# Designing a minibinder for a LytTR-type domain

The target is an HTH LytTR-type domain-containing protein from Roseivirga.

Target sequence: MRKENNILIPTTKGVQLEKIKNILCVCAEGSYSELILTSGAKHMISKNLSNLTSLLPDQTFFRIHSSVIINISHIVEIIENEVVMTNDFHFPIAQRRKKEFLEFLKRNSLAL

Starting binder sequence: MLKEDIEKLKAEEIDDMIEKLEEVIRKNGFTPYDVEVLYNRTQKATDLQFDVKDENGNKYGVDVLVRRSKEDGLLVVRFVDVENL

Here is the predicted structure of the unmutated complex.
């Protein structure tokens, strides 16, 4: 029931504490996931995207296609079938997920 | 099985990969009827999203992420996901 602001990331030397708001996206990489921060730092996580979807805040993180979870707080622009992120990352939006994604954005954003 | 057969594929170009994927999908008892090609220019990877159906008409999405290997320059499969439609 408690919402956390931080995530503990295991590293070879210990644990790194990061703010969840600083997560830009998570990309599938084989059986691992690559967590990418707004700083450009990357962490390999031994959890798959389904596990991470269930752990990450569901109001701000969306699995935009089978291999990518994005943090909508870092979207700059949506153009047709592409999302542009603050670090100039571009991710395609699968046609199968586009309607659900746009509905998710409306529920979790102030629309003017 | 379908995921294992897909994961081994290599191809020189995207069109060749699509042909190989369709062959593997058919060999595993599915009929592909649509494909969406999504290029991620930031990750230099292509997401190939097939719509397929089984013998009973049940529909599935077969999503395949491909990227060029630095070792030989061939397209290799990096990730496979299957979902009910």
């Amino acid at each position: 029931m408690r919402k956390e602001n931080n995530i503990l990331i295991p590293t070879t030397k210990g644990v790194q504490l990061e703010k969840i708001k600083n997560i830009l996206c998570v990309c599938a990489e084989g059986s691992y996931s690559e967590l990418i921060l707004t700083s450009g730092a990357k962490h390999m996580i031994s959890k798959n995207l389904s596990n991470l979807t269930s752990l990450l805040p569901d109001q701000t993180f969306f699995r935009i296609h089978s291999s990518v979870i994005i943090n909508i707080s870092h979207i700059v622009e949506i153009i047709e079938n592409e999302v542009v992120m603050t670090n100039d990352f571009h991710f395609p939006i699968a046609q199968r997920r586009k309607k659900e994604f746009l509905e998710f954005l409306k529920r979790n954003s102030l629309a003017l | 099985m379908l995921k294992e057969d897909i994961e081994k594929l290599k191809a020189e170009e995207i069109d060749d990969m699509i042909e190989k994927l369709e062959e593997v999908i058919r060999k595993n008892g599915f009929t592909p009827y649509d494909v969406e090609v999504l290029y991620n220019r930031t990750q230099k990877a292509t997401d190939l999203q097939f719509d397929v159906k089984d013998e009973n008409g049940n529909k599935y999405g077969v999503d395949v992420l491909v990227r060029r290997s630095k070792e030989d320059g061939l397209l290799v499969v990096r990730f496979v996901d299957v979902e009910n439609l």

All structures and binding effects described here are computed predictions, not laboratory measurements.

## K8E/R41K/L74K

What happens when the starting binder receives K8E/R41K/L74K?

Predicted binding is essentially unchanged, so the starting design stays. Binder positions 8 and 74 make no lasting target contact before or after. In a binder loop, Lys41 still rests against the target's His90 but lacks arginine's hydrogen bond to it, suggesting that bond is dispensable.

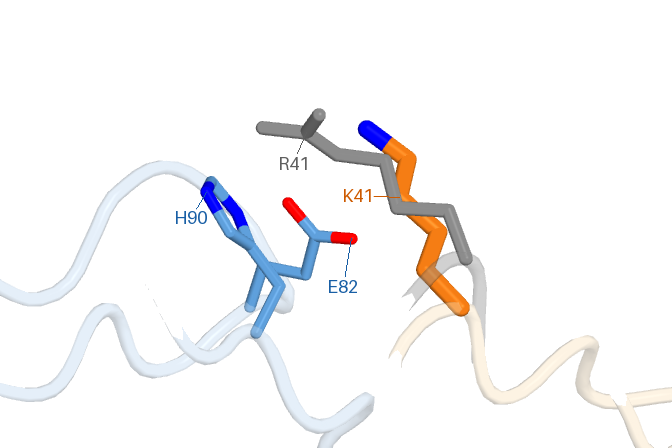
R41K near the target's Glu82 and His90, with the old side chain gray, the new one orange and target residues blue. Only one of the repeated predictions is pictured each time, with dashes for its possible hydrogen bonds; the text follows the consensus of the predictions, so the two can differ.

## E36I/R67A

How does the starting design fare with E36I/R67A?

The result is a predicted loss. The binder's Glu36 had hydrogen-bonded to the backbone of target Gln95, and its Arg67 had formed a salt bridge with target Glu29. Neither new side chain can do that chemistry, and the variant cannot be placed reliably.

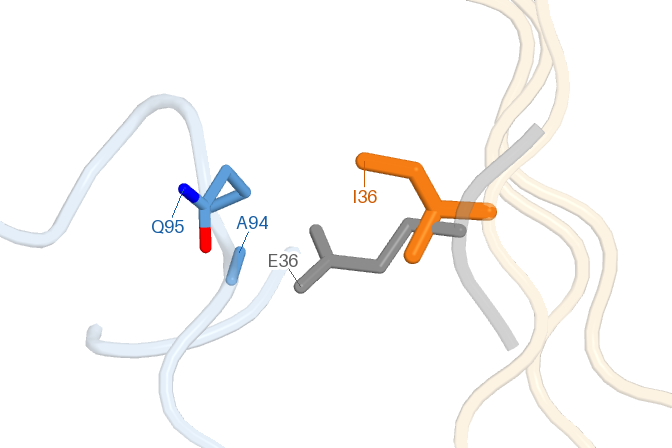
E36I beside the target's Ala94 and Gln95.

## Y39W/R41K

Does Y39W/R41K alter predicted binding?

Not appreciably, and the starting design remains. The binder's Trp39 only grazes target Pro92, as tyrosine did, so the larger ring finds little extra to touch. Lys41 this time loses contact with target His90, apparently without cost.

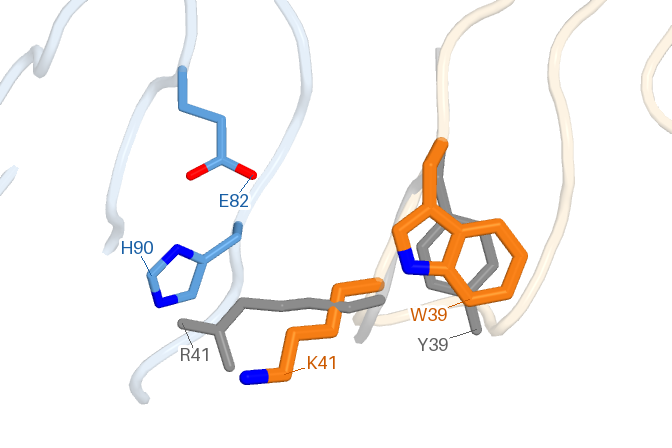
Y39W/R41K, with the target's Glu82 and His90.

## L38F/R41F/R78K

What comes of L38F/R41F/R78K?

A large predicted loss follows, with no dependable binding arrangement. Originally, the binder's Leu38 nestles against target Pro92 and Ala94, Arg41 meets target His90, and Arg78 binds target Glu29 and Gly30. The bulky new rings may fit poorly, but no mutation can be singled out.

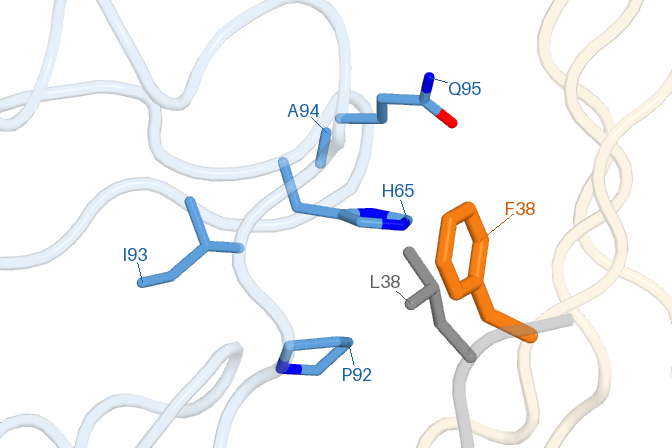
L38F among the target's His65, Pro92 and Ala94.

## Q49R/D63R/R67Q

What does Q49R/D63R/R67Q do?

It brings a large predicted loss and leaves the binder's placement uncertain. The binder's Gln49 lay near target Arg96, and its Asp63 formed a salt bridge with that residue, so arginines at both positions probably meet repulsion. R67Q also removes the charge that paired with target Glu29.

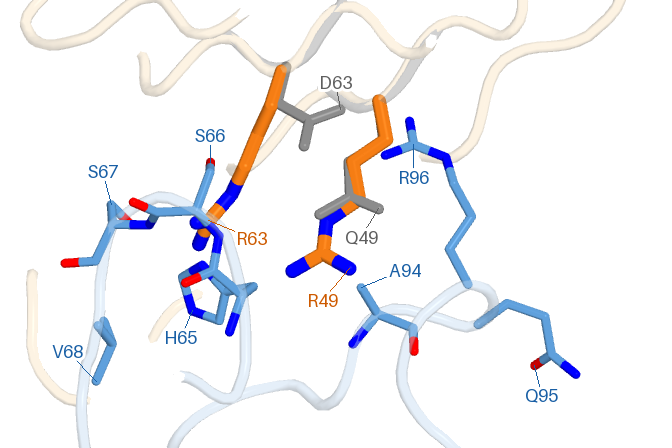
Q49R/D63R laid onto the earlier design's pose, near the target's His65, Ser66 and Arg96.

## Q43M/Q49E

How does Q43M/Q49E compare with the starting design?

It gives a predicted gain and becomes the best design so far. The binder's Met43 keeps glutamine's contact with target Cys27 and adds Phe89 and Phe91, nonpolar partners that suit methionine. Where the binder's Gln49 only brushed the surface, Glu49 hydrogen-bonds to target Ser66 and forms a salt bridge with Arg96. Either mutation, or both, could be responsible.

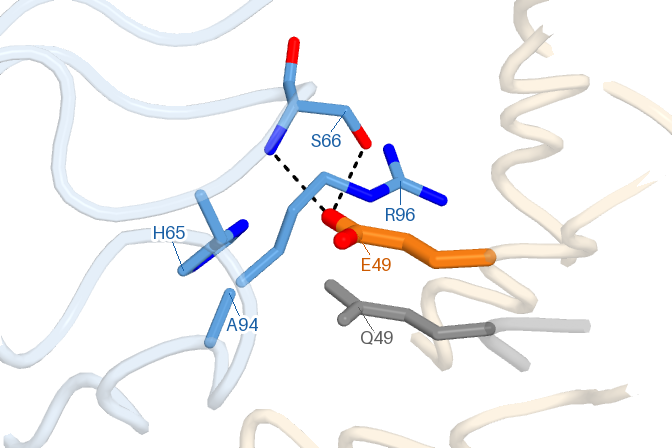
Q49E beside the target's His65, Ser66 and Arg96.

## L65F/R67Q

With Q43M/Q49E carried forward, what is the effect of L65F/R67Q?

The predicted loss is large. The binder's Phe65 touches target Ser67, as leucine did, but its Gln67 loses the salt bridge to target Glu29. The binder's Arg78 also lets go of Glu29, and its Glu49 loses a hydrogen bond to target Ser66. These polar losses may together explain the drop.

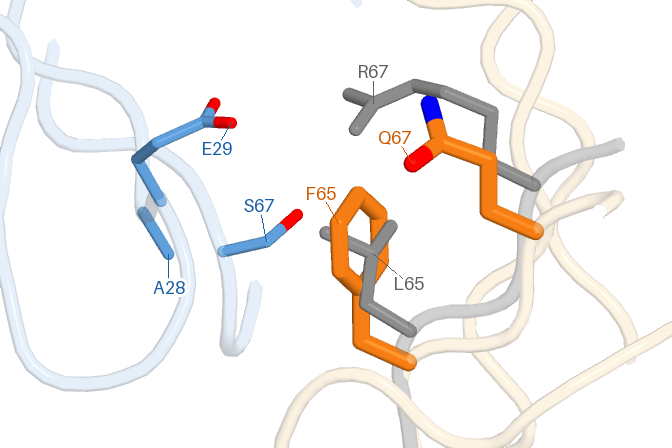
L65F/R67Q near the target's Ala28, Glu29 and Ser67.

## E36D/Y39L/F50Q

Where does E36D/Y39L/F50Q leave the binder?

It suffers a large predicted loss, and its position on the target becomes unclear. The binder's Glu36 had engaged target Ala94 and Gln95, while Tyr39 hardly reached target Pro92. The binder's Phe50 bonded to target Arg96 through its backbone, which glutamine could also do, so the old contacts offer no clear explanation.

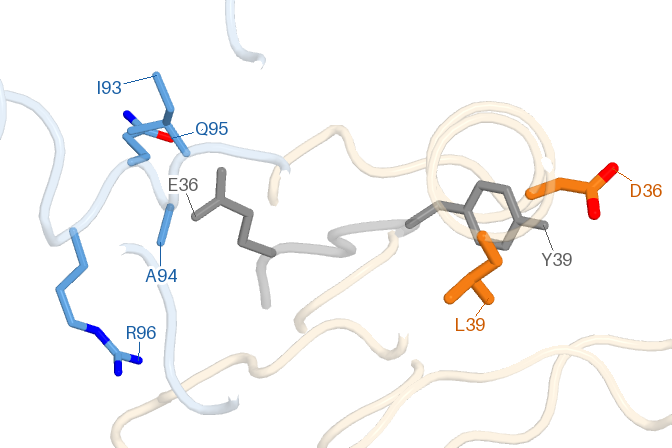
E36D/Y39L laid onto the earlier design's pose, near the target's Ala94, Gln95 and Arg96.

## E36D/F79R/L85K

What is the outcome of E36D/F79R/L85K?

This design shows a predicted loss. The binder's shorter Asp36 keeps the hydrogen bond to target Gln95 but loses glutamate's packing. Replacing a ring that lay against target Ala28 and Ser66, Arg79 hydrogen-bonds to their backbones but approaches the target's Arg63. Lys85 puts another positive charge by target Arg96, where leucine had rested. Repulsion may outweigh the new bonds.

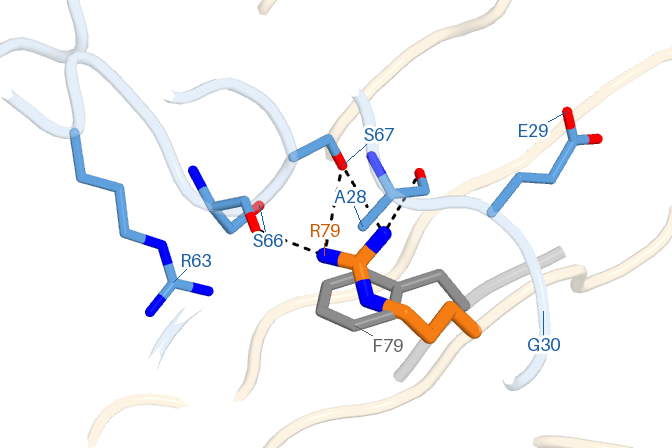
F79R among the target's Ala28, Arg63, Ser66 and Ser67.

## N40D

What does N40D do on its own?

It yields a predicted gain and is carried forward. On the binder's first strand, Asp40 keeps asparagine's contacts with target Phe91 and Pro92 and adds a hydrogen bond to His65. Aspartate is similar in size but a stronger acceptor, which probably suits histidine. Nearby, the binder's Met43 gains contact with target Ser67 and Val68, while its Asp47 and Glu49 give up some hydrogen bonding.

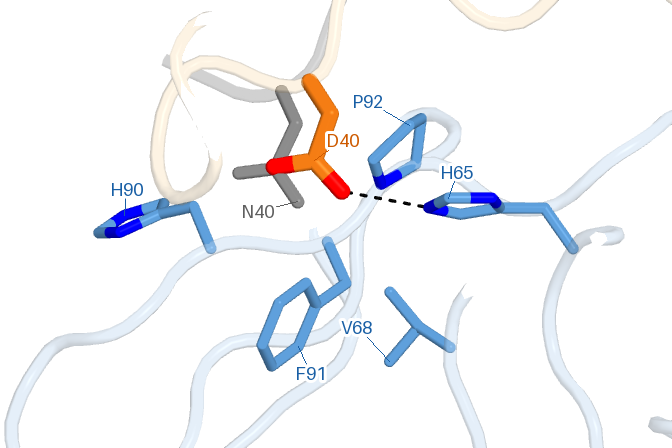
N40D beside the target's His65, Phe91 and Pro92.

## N28H/D47A/R78K

How does N28H/D47A/R78K compare with the best design so far?

A predicted gain results, and all three mutations are kept. Binder helix position 28 stays out of contact. Ala47 gives up aspartate's hydrogen bond to target Ser66, while the binder's Glu49 regains one there. Lys78 keeps the backbone bond to target Gly30 but loses the salt bridge to Glu29. Removing an acid near Glu49 might help, though the contacts do not settle the cause.

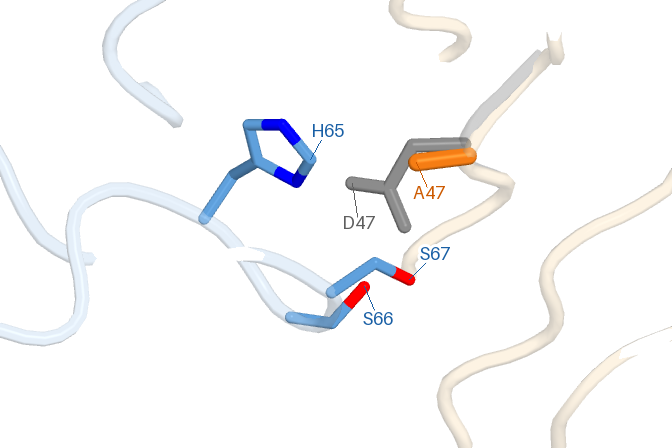
D47A near the target's His65, Ser66 and Ser67.

## E36K/E49M/D81N

What follows from adding E36K/E49M/D81N?

There is a large predicted loss, with no trustworthy placement. The binder's Glu36 had bonded to target Gln95, its Glu49 to target Ser66, Arg96 and Arg97, and its Asp81 to target Ser50 and Arg63. Losing these acids and adding a lysine probably spoils the charge match with this arginine-rich surface.

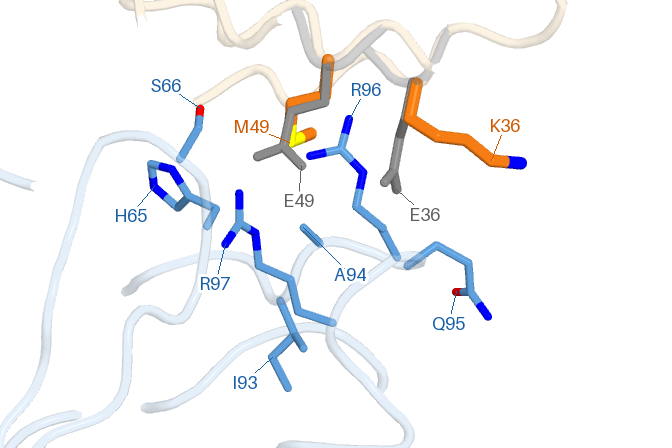
E36K/E49M laid onto the earlier design's pose, near the target's Ser66, Gln95, Arg96 and Arg97.

## E83D

How much does E83D matter?

It causes a predicted loss. On the binder's fourth strand, Glu83 forms salt bridges with the target's Arg96 and Arg97, whereas Asp83 holds no lasting contact. The charge is the same, so being one carbon shorter probably leaves aspartate out of reach.

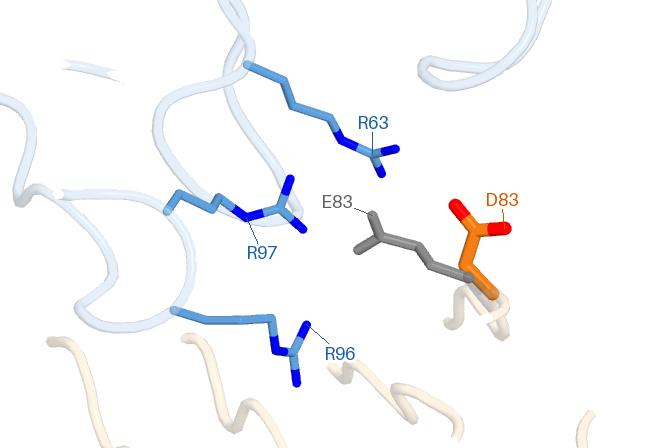
E83D near the target's Arg63, Arg96 and Arg97.

## E36Q/K78Y/D81E

What does the prediction say about E36Q/K78Y/D81E?

It shows a large loss. The binder's Gln36 still bonds to target Gln95 but leaves Ala94, and Glu81 keeps aspartate's links to target Ser50 and Arg63. Tyr78 loses the backbone bond to target Gly30, and the binder's Asp40 and Met43 shed some packing. The binder may sit less snugly, although its Arg67 regains the salt bridge to target Glu29.

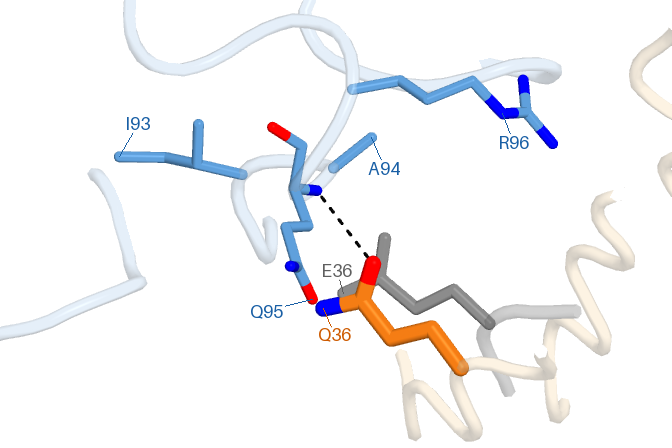
E36Q beside the target's Ala94, Gln95 and Arg96.

## E83M

What happens with E83M?

The predicted loss is large. The binder's Met83 is long but uncharged, and only skims the target's Arg96 and Arg97. The binder's Glu49 also loses its salt bridge to Arg97. Taken with E83D, this suggests position 83 needs both reach and negative charge.

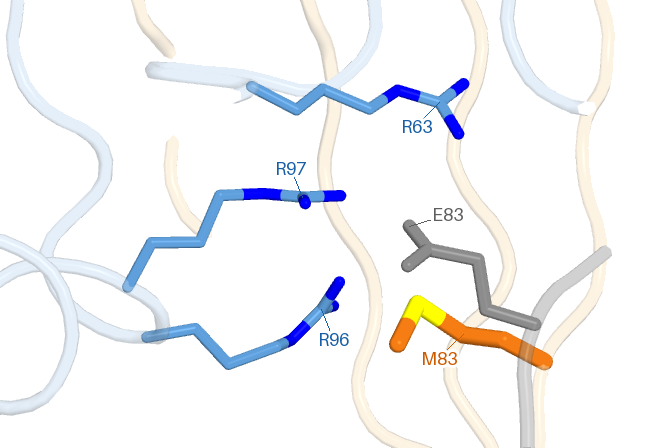
E83M near the target's Arg63, Arg96 and Arg97.

## Y39F/D40E/E83Q

How does Y39F/D40E/E83Q fare?

It produces a large predicted loss, and the binder shifts. Its Phe39 drifts from target Pro92, Glu40 loses aspartate's hold on target His65, Phe91 and Pro92, and the following binder loop releases target His90. Neutral Gln83 cannot form salt bridges with target Arg96 and Arg97. Both a longer acid at 40 and lost charge at 83 may contribute.

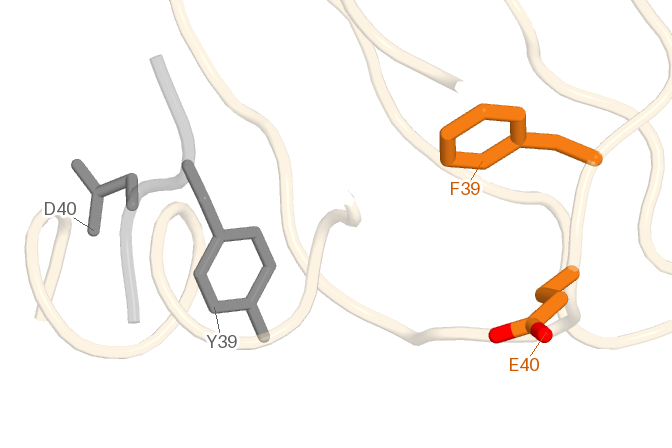
Y39F/D40E, with the old binder laid onto the new pose and no target residue close enough to draw.

## F79V

What is the effect of F79V alone?

A large loss is predicted. The binder's Phe79 lies against the target's Ala28 and Leu49, which the smaller valine fails to reach. Hydrogen bonds also vanish from the backbones of the binder's Lys78 and Phe50 to target Gly30 and Arg96, respectively, suggesting the ring helps seat the binder.

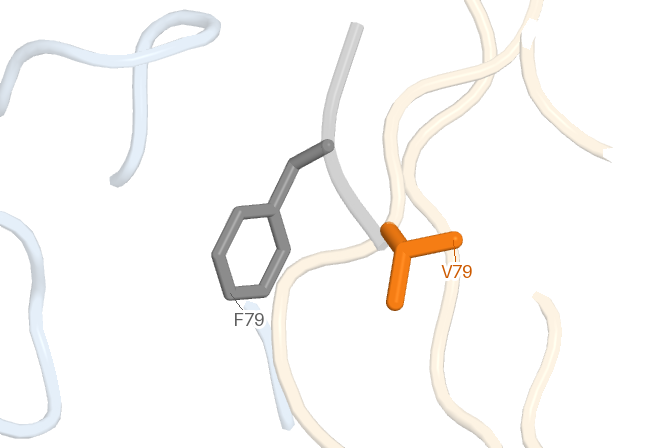
F79V, with the old binder laid onto the new pose and no target residue close enough to draw.

## The overall best design

The best design carries N28H/N40D/Q43M/D47A/Q49E/R78K, with a large predicted gain over the start and a confidently modelled interface.

Final binder sequence: MLKEDIEKLKAEEIDDMIEKLEEVIRKHGFTPYDVEVLYDRTMKATALEFDVKDENGNKYGVDVLVRRSKEDGLLVVKFVDVENL

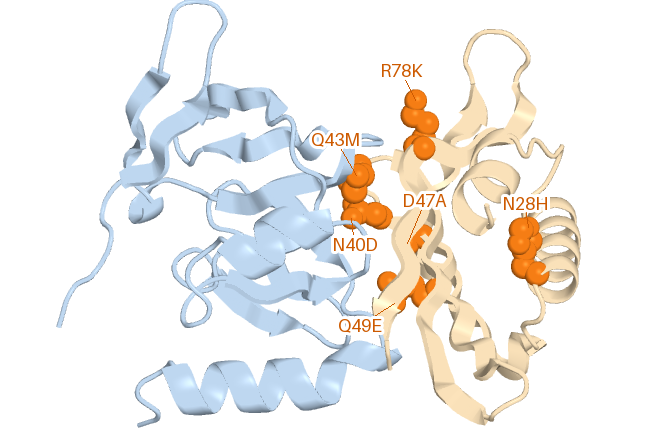
The final complex, with the target pale blue, the binder pale orange and side chains that differ from the start as orange spheres.

## What this target wants from a binder

The predictions favor acids facing the target's arginines: binder Glu49, Asp51, Asp63 and Glu83 toward Arg96 and Arg97, and Asp81 toward Arg63. Length matters too, with glutamate preferred at binder position 83. Aspartate at 40 suits target His65.

They also favor nonpolar contact, with binder Phe79 against target Ala28 and Leu49, Met43 against target Cys27 and Val68, and Leu38 against target Pro92 and Ala94. Hydrogen bonds to the target's backbone, from binder positions 36, 42 and 78, help define the modelled fit.

The changes to avoid are adding positive charge near the target's arginines, shortening or neutralizing binder Glu83, and shrinking Phe79. Replacing binder Glu36 or Arg67 always accompanies a predicted loss, though neither is ever changed alone.